Antibody Fv design against a Calx-beta domain-containing protein

The binder covered a patch of beta strands and adjoining loops on a Calx-beta domain-containing protein from Candidatus Rokubacteria bacterium, a surface made up mostly of small and polar side chains. All structures and binding outcomes described here were computed, not measured.

Target sequence: MNDDVAGNVRFSNASYAVRVSAGTATITVTRSGGSAGGVTVSYATSDGTAVASVDYGATSGTLAFGPGVNSKTFTIPLLNNGGGNRTVTLTLSNPGGGAVLGSPSVAVLTIQPN

Starting Fv: VH: EVQLVESGGGLVQPGKSLKLSCEASGFTFSESPMHWVRQAPGRGLESVAYISAYGNVTKYADAVKGRFTVSRDNAKNLLFLQMNILKSEDTAMYYCARIKAPKDYWGQGTMVTVSS VL: DIQMTQSPSSLPASLGDRVTINCQASQDIGIHLNWYQQKPGKAPKLLIYYANNLADGVPSRFSGSGSGRDSSFTISSLESEDIGSYYCQQGASSPKTFGPGTKLEIK

Numbering is sequential along each chain and follows no antibody scheme. Binder residues are marked heavy or light, and all others belong to the target. Each round mutated the working design, the best so far, and was compared with it.

1. The first round tested heavy V57->G + light I31->L + light N52->S. Heavy V57 had rested on target V51, light I31 had grazed the area around A44 and S60, and light N52 had hydrogen-bonded to N94. Predicted binding was judged far worse, and the starting design stayed. The variant could not be placed with confidence. Glycine and serine may have been too short to keep the old contacts, but no mutation could be blamed individually.

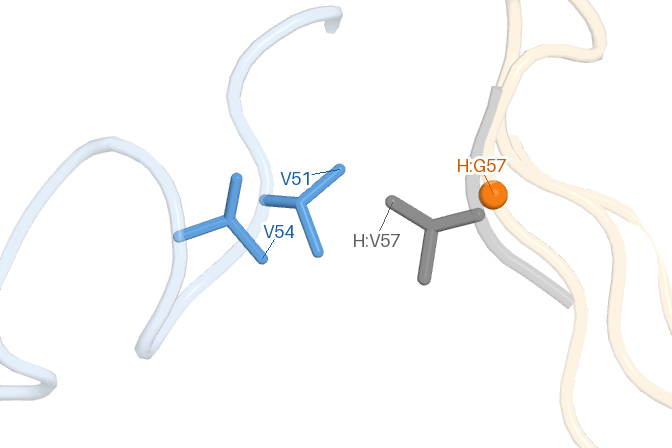
Heavy V57->G on the earlier pose near target V51 and V54, with the old side chain gray, the new one orange and target residues blue. Throughout, dashed lines are the polar contacts of just the one model drawn; a bond that most other predictions lack is treated as absent in the text.

2. Light S93->G + light P95->L changed two CDR-L3 residues that had no lasting contact with the target. Carrying both, the binder was expected to attach far less firmly, and they were dropped. No reliable pose emerged. Contacts did not explain this, though adding a glycine and removing a proline could have loosened the loop.

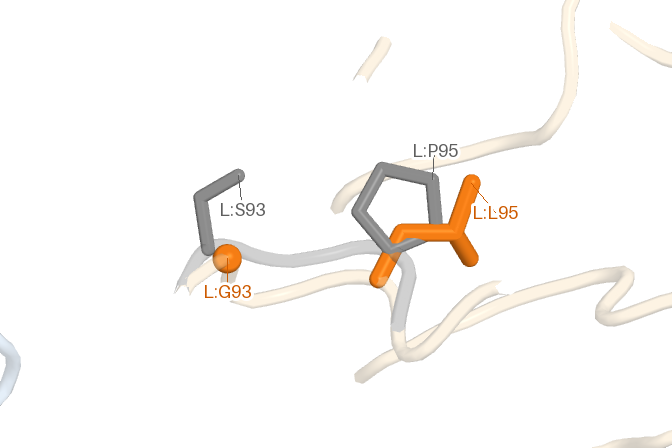
Light S93->G + light P95->L on the earlier pose, with no target residue close enough to draw.

3. Heavy Y50->W + light Y50->M replaced two tyrosines, the heavy one hydrogen-bonded to target D47 and the light one lying against A44 and T91. Modelled binding was sharply reduced, and the pair was discarded. The binding position became uncertain. Tryptophan may have been too bulky, or methionine a poor substitute for a flat ring on the strands.

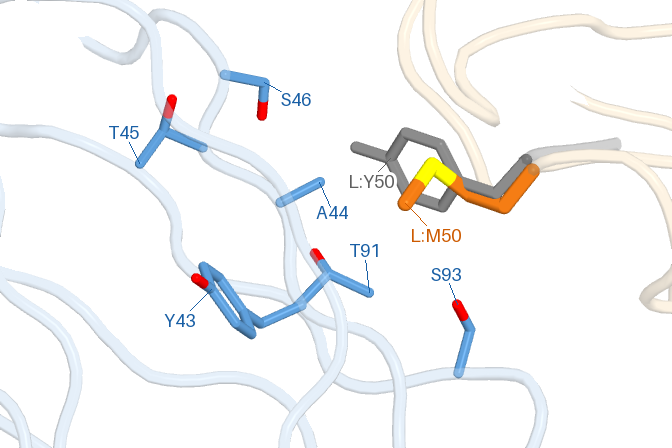
Light Y50->M on the earlier pose, near target A44, T45, T91 and S93.

4. Heavy A101->P + light A92->K altered both CDR3 loops at positions without steady target contact. The variant outperformed the working design in predicted binding and replaced it. Light K92 reached target A58, while light I31 now packed against S60 and made a backbone hydrogen bond with it. Heavy P101 remained off the target. The longer lysine may have extended the interface and the proline may have steadied CDR-H3, but their effects were not separated.

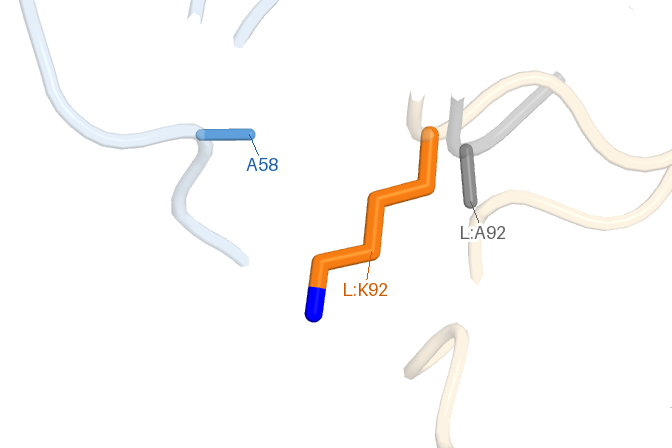
Light A92->K beside target A58.

5. Next came heavy P33->Q + heavy Y54->D. Heavy P33 had only brushed target D47 and G48, whereas heavy Y54 had lain on T49 and hydrogen-bonded to the N85 backbone. Per the model, the pair probably impaired recognition severely, so it was not kept. There was no dependable pose to inspect. Losing the ring over T49 was one plausible cause, and losing the proline's rigidity another.

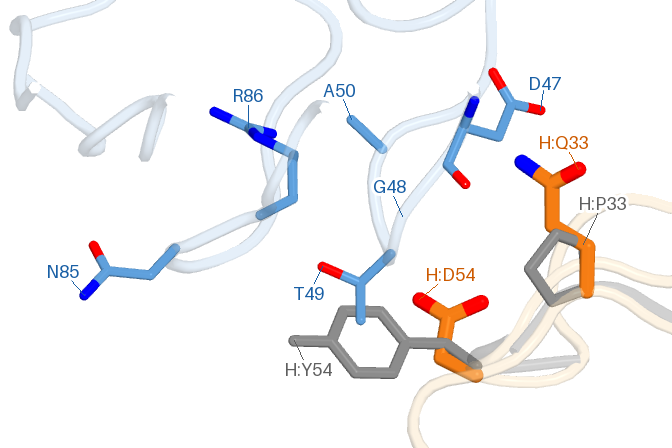
Heavy P33->Q + heavy Y54->D on the earlier pose, near target D47, G48, T49, N85 and R86.

6. In heavy A53->V + light N52->D, the alanine had sat against target T49 and the asparagine had by then only skimmed N94. Computed binding was judged far worse, leaving the working design unchanged. Heavy V53 still met T49, and light D52 both packed against and hydrogen-bonded to N94, so the contacts did not account for the drop. A branched side chain in a tight spot, or the cost of partly burying a charge, might have been responsible.

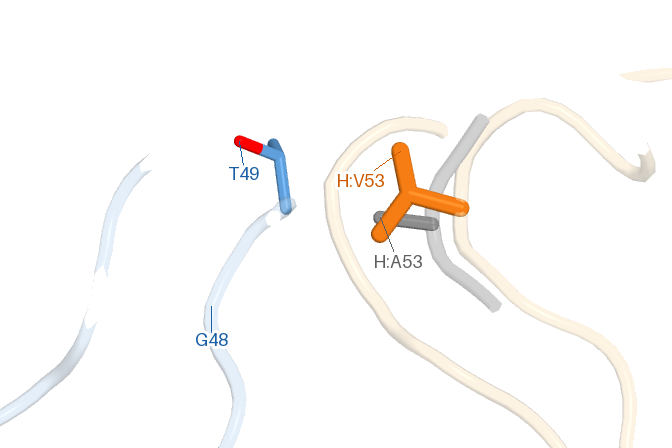
Heavy A53->V beside target G48 and T49.

7. Heavy Y54->D + heavy V57->A changed the tyrosine that touched target T49 and N85 and the valine that covered V51 and V54. With these mutations the binder was predicted to hold far less firmly, and neither was retained. Heavy D54 formed a salt bridge with R86 but no longer covered T49, and heavy A57 scarcely reached V51. The new charge pair apparently could not make up for the lost nonpolar packing.

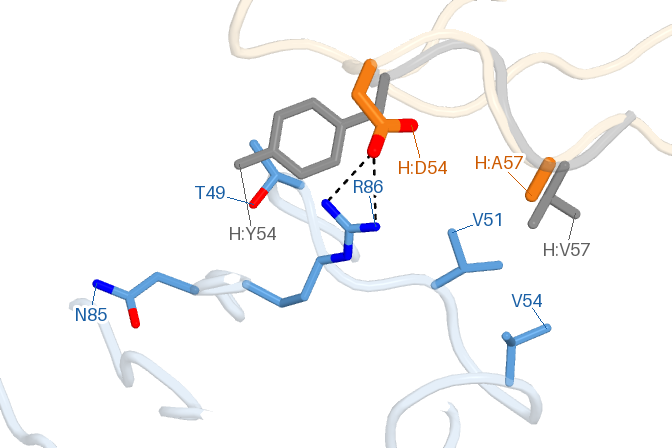
Heavy Y54->D + heavy V57->A near target T49, V51, V54, N85 and R86.

8. Heavy N56->D changed a single CDR-H2 residue that had made no steady contact. Predicted binding was enhanced, and the variant became the working design. Heavy D56 formed a salt bridge with target R86. Unlike round 7, this paired the arginine while leaving heavy Y54 and heavy V57 in place, which probably explained the gain.

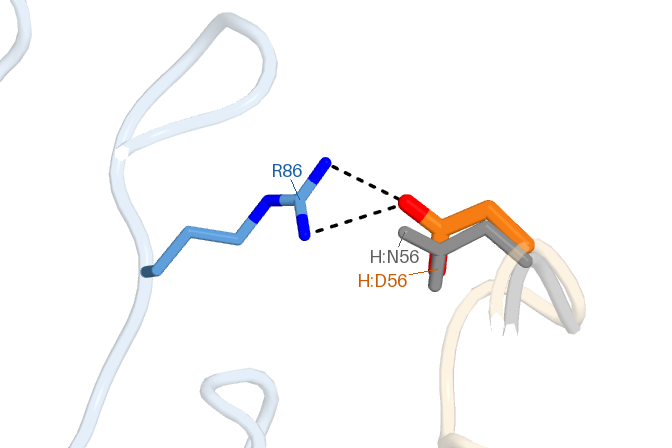
Heavy N56->D beside target R86.

9. Light H32->K replaced a histidine hydrogen-bonded to the backbone of target T59. The variant underperformed the working design in modelled binding and was set aside. The lysine bonded to the T45 backbone instead. Contacts appeared elsewhere, at T49, S93 and N94, but packing was lost between heavy Y50 and V51, heavy V57 and V54, and light I31 and A44. The longer side chain may have nudged the Fv off those nonpolar spots.

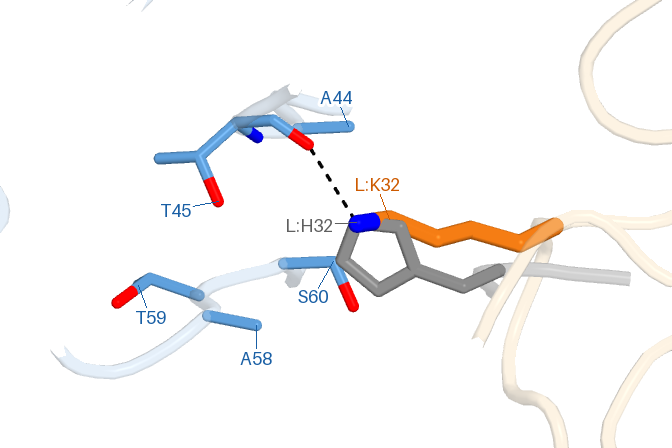
Light H32->K near target A44, T45, T59 and S60.

10. This round combined heavy Y50->F + heavy S52->A + light N52->R. Heavy Y50 had hydrogen-bonded to target D47 and leaned on V51, while heavy S52 and light N52 had just grazed V51 and N94, respectively. According to the model, recognition probably improved, and all three were carried forward. Heavy F50 kept the V51 packing without the D47 bond, heavy A52 still only brushed V51, and light R52 lay against N94. Removing two hydroxyls may have suited the valine's surroundings, although the arginine could equally have supplied the benefit.

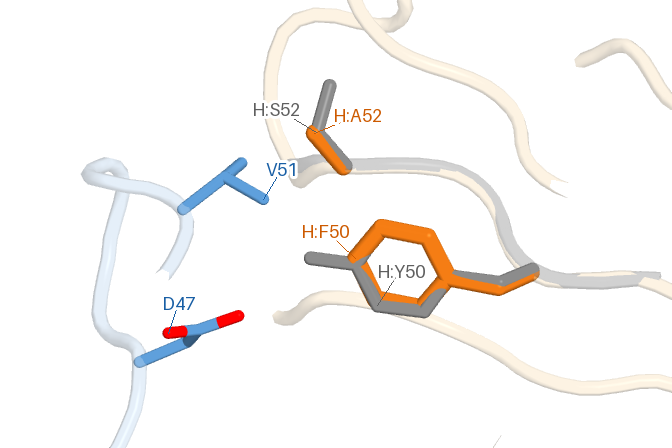
Heavy Y50->F + heavy S52->A near target D47 and V51.

11. Heavy A52->K + light I31->F enlarged an alanine at the edge of target V51 and an isoleucine that packed on A44 and S60, with a backbone hydrogen bond to the latter. Predicted binding was judged worse, and both were dropped. Heavy K52 touched V51 and made a salt bridge with D55, and light K96 made another with D47. Light F31 kept its S60 contacts but traded A44 for G61. Heavy Y54, heavy V57 and light R52 lost their packing on R86, V51 and N94, respectively, suggesting that the added bulk disturbed the fit.

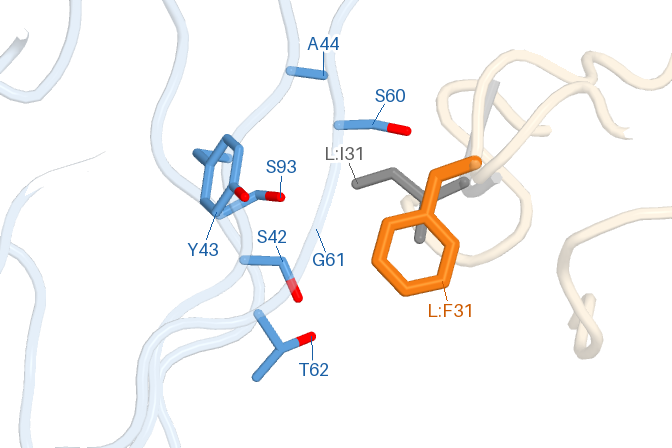
Light I31->F near target A44, S60 and G61.

12. Heavy E31->H + light H32->D changed a glutamate that skimmed target G48 and T49 and a histidine now resting on S60. The binder carrying them was expected to attach much less firmly, so the working design stood. Heavy H31 remained marginal, and light D32 left S60 and barely reached T45. Heavy K59 gained a hydrogen bond to S53, but light I31 came off A44. Poorer CDR-L1 packing was a plausible cause.

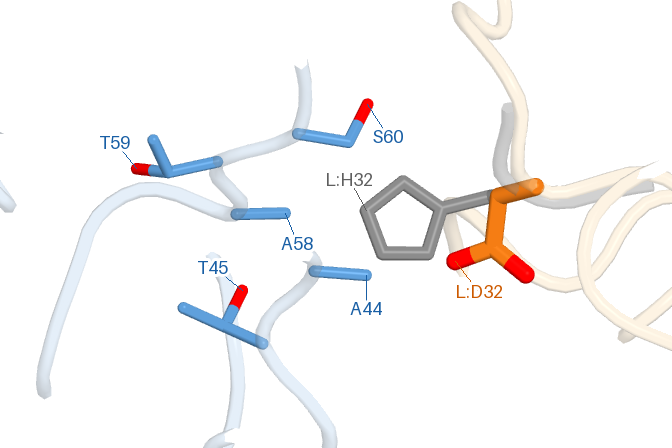
Light H32->D near target A44, T45, T59 and S60.

13. Light Y50->R replaced only the ring lying on target A44 and T91. Computed binding was greatly reduced, and the tyrosine stayed. The variant had no trustworthy pose. A flexible, charged side chain probably could not cover these small strand residues as a flat ring did, a reading also consistent with round 3.

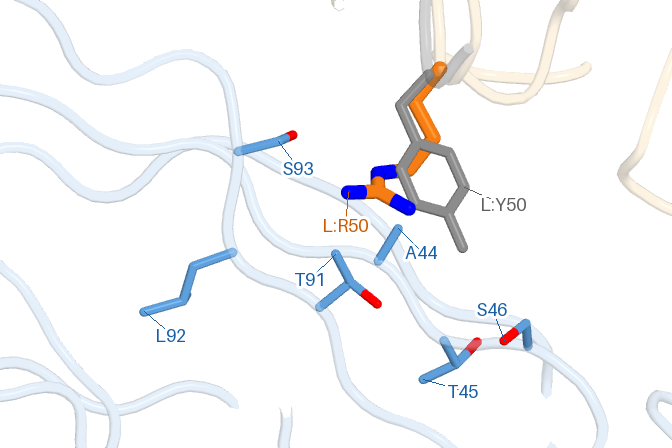
Light Y50->R on the earlier pose, near target A44, T45, T91 and S93.

14. The mutations were heavy F50->Y + heavy K100->I + light H32->L. Heavy F50 had touched target V51 and light H32 had touched S60. Heavy K100 had packed on S46 and T89 and hydrogen-bonded to T89 and the D47 backbone. In predicted binding the variant fell far short of the working design and was discarded. Heavy Y50 regained the D47 bond and light L32 held S60, but heavy I100 only grazed S46 and D47. Light I31 also lost A44, and light K92 lost A58. Removing the lysine's hydrogen bonds was a likely contributor, though it was not tested alone.

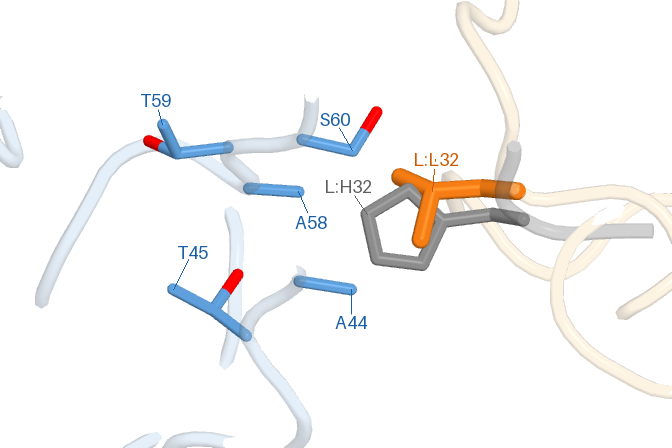
Light H32->L near target A44, T45, T59 and S60.

15. Heavy F50->M + heavy Y54->L replaced two rings, the first on target V51 and the second on T49 and R86. Per the model, recognition probably stayed about the same, and the working design was retained. Heavy M50 made only faint contact with V51, while heavy L54 kept both of the tyrosine's partners. Set against the aspartate variants, this suggested that heavy position 54 needed nonpolar bulk more than aromaticity.

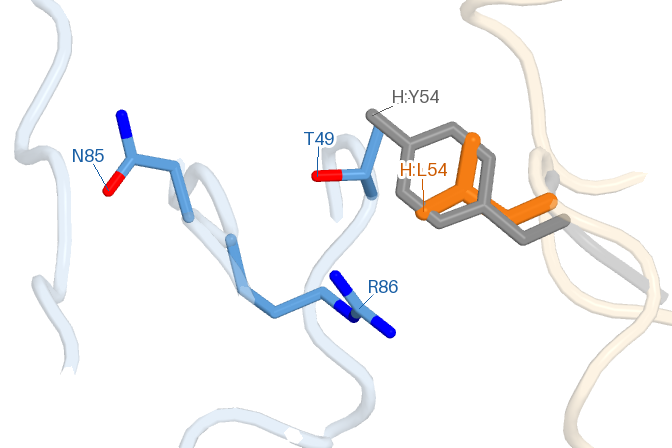
Heavy Y54->L near target T49, N85 and R86.

16. Heavy F50->Y + light I31->N changed the phenylalanine on target V51 and the isoleucine on A44 and S60. Modelled binding was judged worse, and the pair was not adopted. Heavy Y50 kept V51 and again bonded to D47, while light N31 kept its S60 contacts but lost A44. The lost nonpolar contact, the cost of stripping water from the hydroxyl, or both may have outweighed the extra bond.

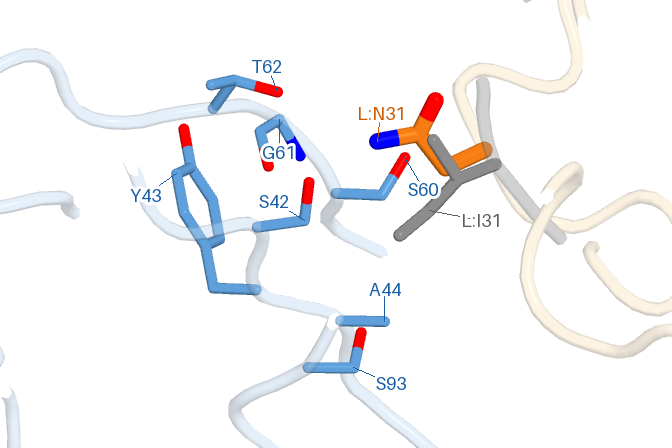
Light I31->N near target A44, S60 and G61.

The best design came from round 10 and carried heavy Y50->F + heavy S52->A + heavy N56->D + heavy A101->P + light N52->R + light A92->K. It was predicted to bind far better than the start, with a confidently modelled interface.

Final Fv: VH: EVQLVESGGGLVQPGKSLKLSCEASGFTFSESPMHWVRQAPGRGLESVAFIAAYGDVTKYADAVKGRFTVSRDNAKNLLFLQMNILKSEDTAMYYCARIKPPKDYWGQGTMVTVSS VL: DIQMTQSPSSLPASLGDRVTINCQASQDIGIHLNWYQQKPGKAPKLLIYYARNLADGVPSRFSGSGSGRDSSFTISSLESEDIGSYYCQQGKSSPKTFGPGTKLEIK

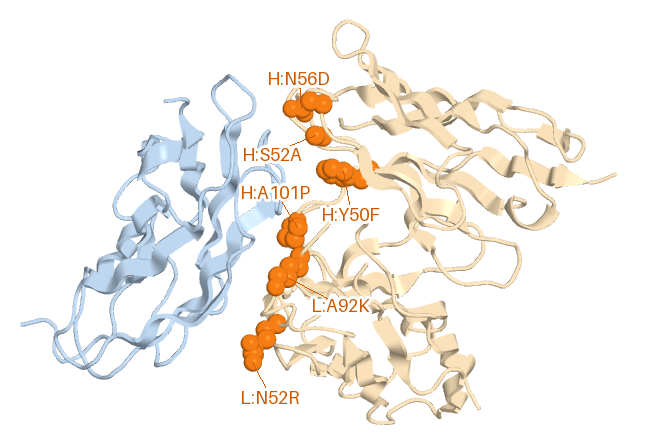
The final complex, with the target pale blue, the binder pale orange and side chains that differ from the start as orange spheres.

On the heavy side, the predictions favored nonpolar cover for target T49, V51 and V54: small heavy A53, a large residue at heavy 54 (tyrosine or leucine), heavy V57, and phenylalanine or methionine at heavy 50. They also favored an aspartate at heavy 56 to pair with R86, and heavy K100 to hydrogen-bond with T89 and the D47 backbone.

On the light side, they favored the light Y50 ring over target A44 and T91, light I31 spanning A44 and S60, and light H32 beside S60. Long side chains at light R52 and light K92 reached N94 and A58, and light N53 bonded to S93 and N94. Only heavy N56->D improved the prediction in isolation, and most other preferences rested on grouped mutations.

The predictions argued against arginine at light 50, lysine at light 32 and, less certainly, aspartate at heavy 54, a shorter heavy 57 or loosening CDR-L3. Variants that lost packing on target A44 consistently fared worse. New salt bridges and hydrogen bonds were favored only when the existing packing survived.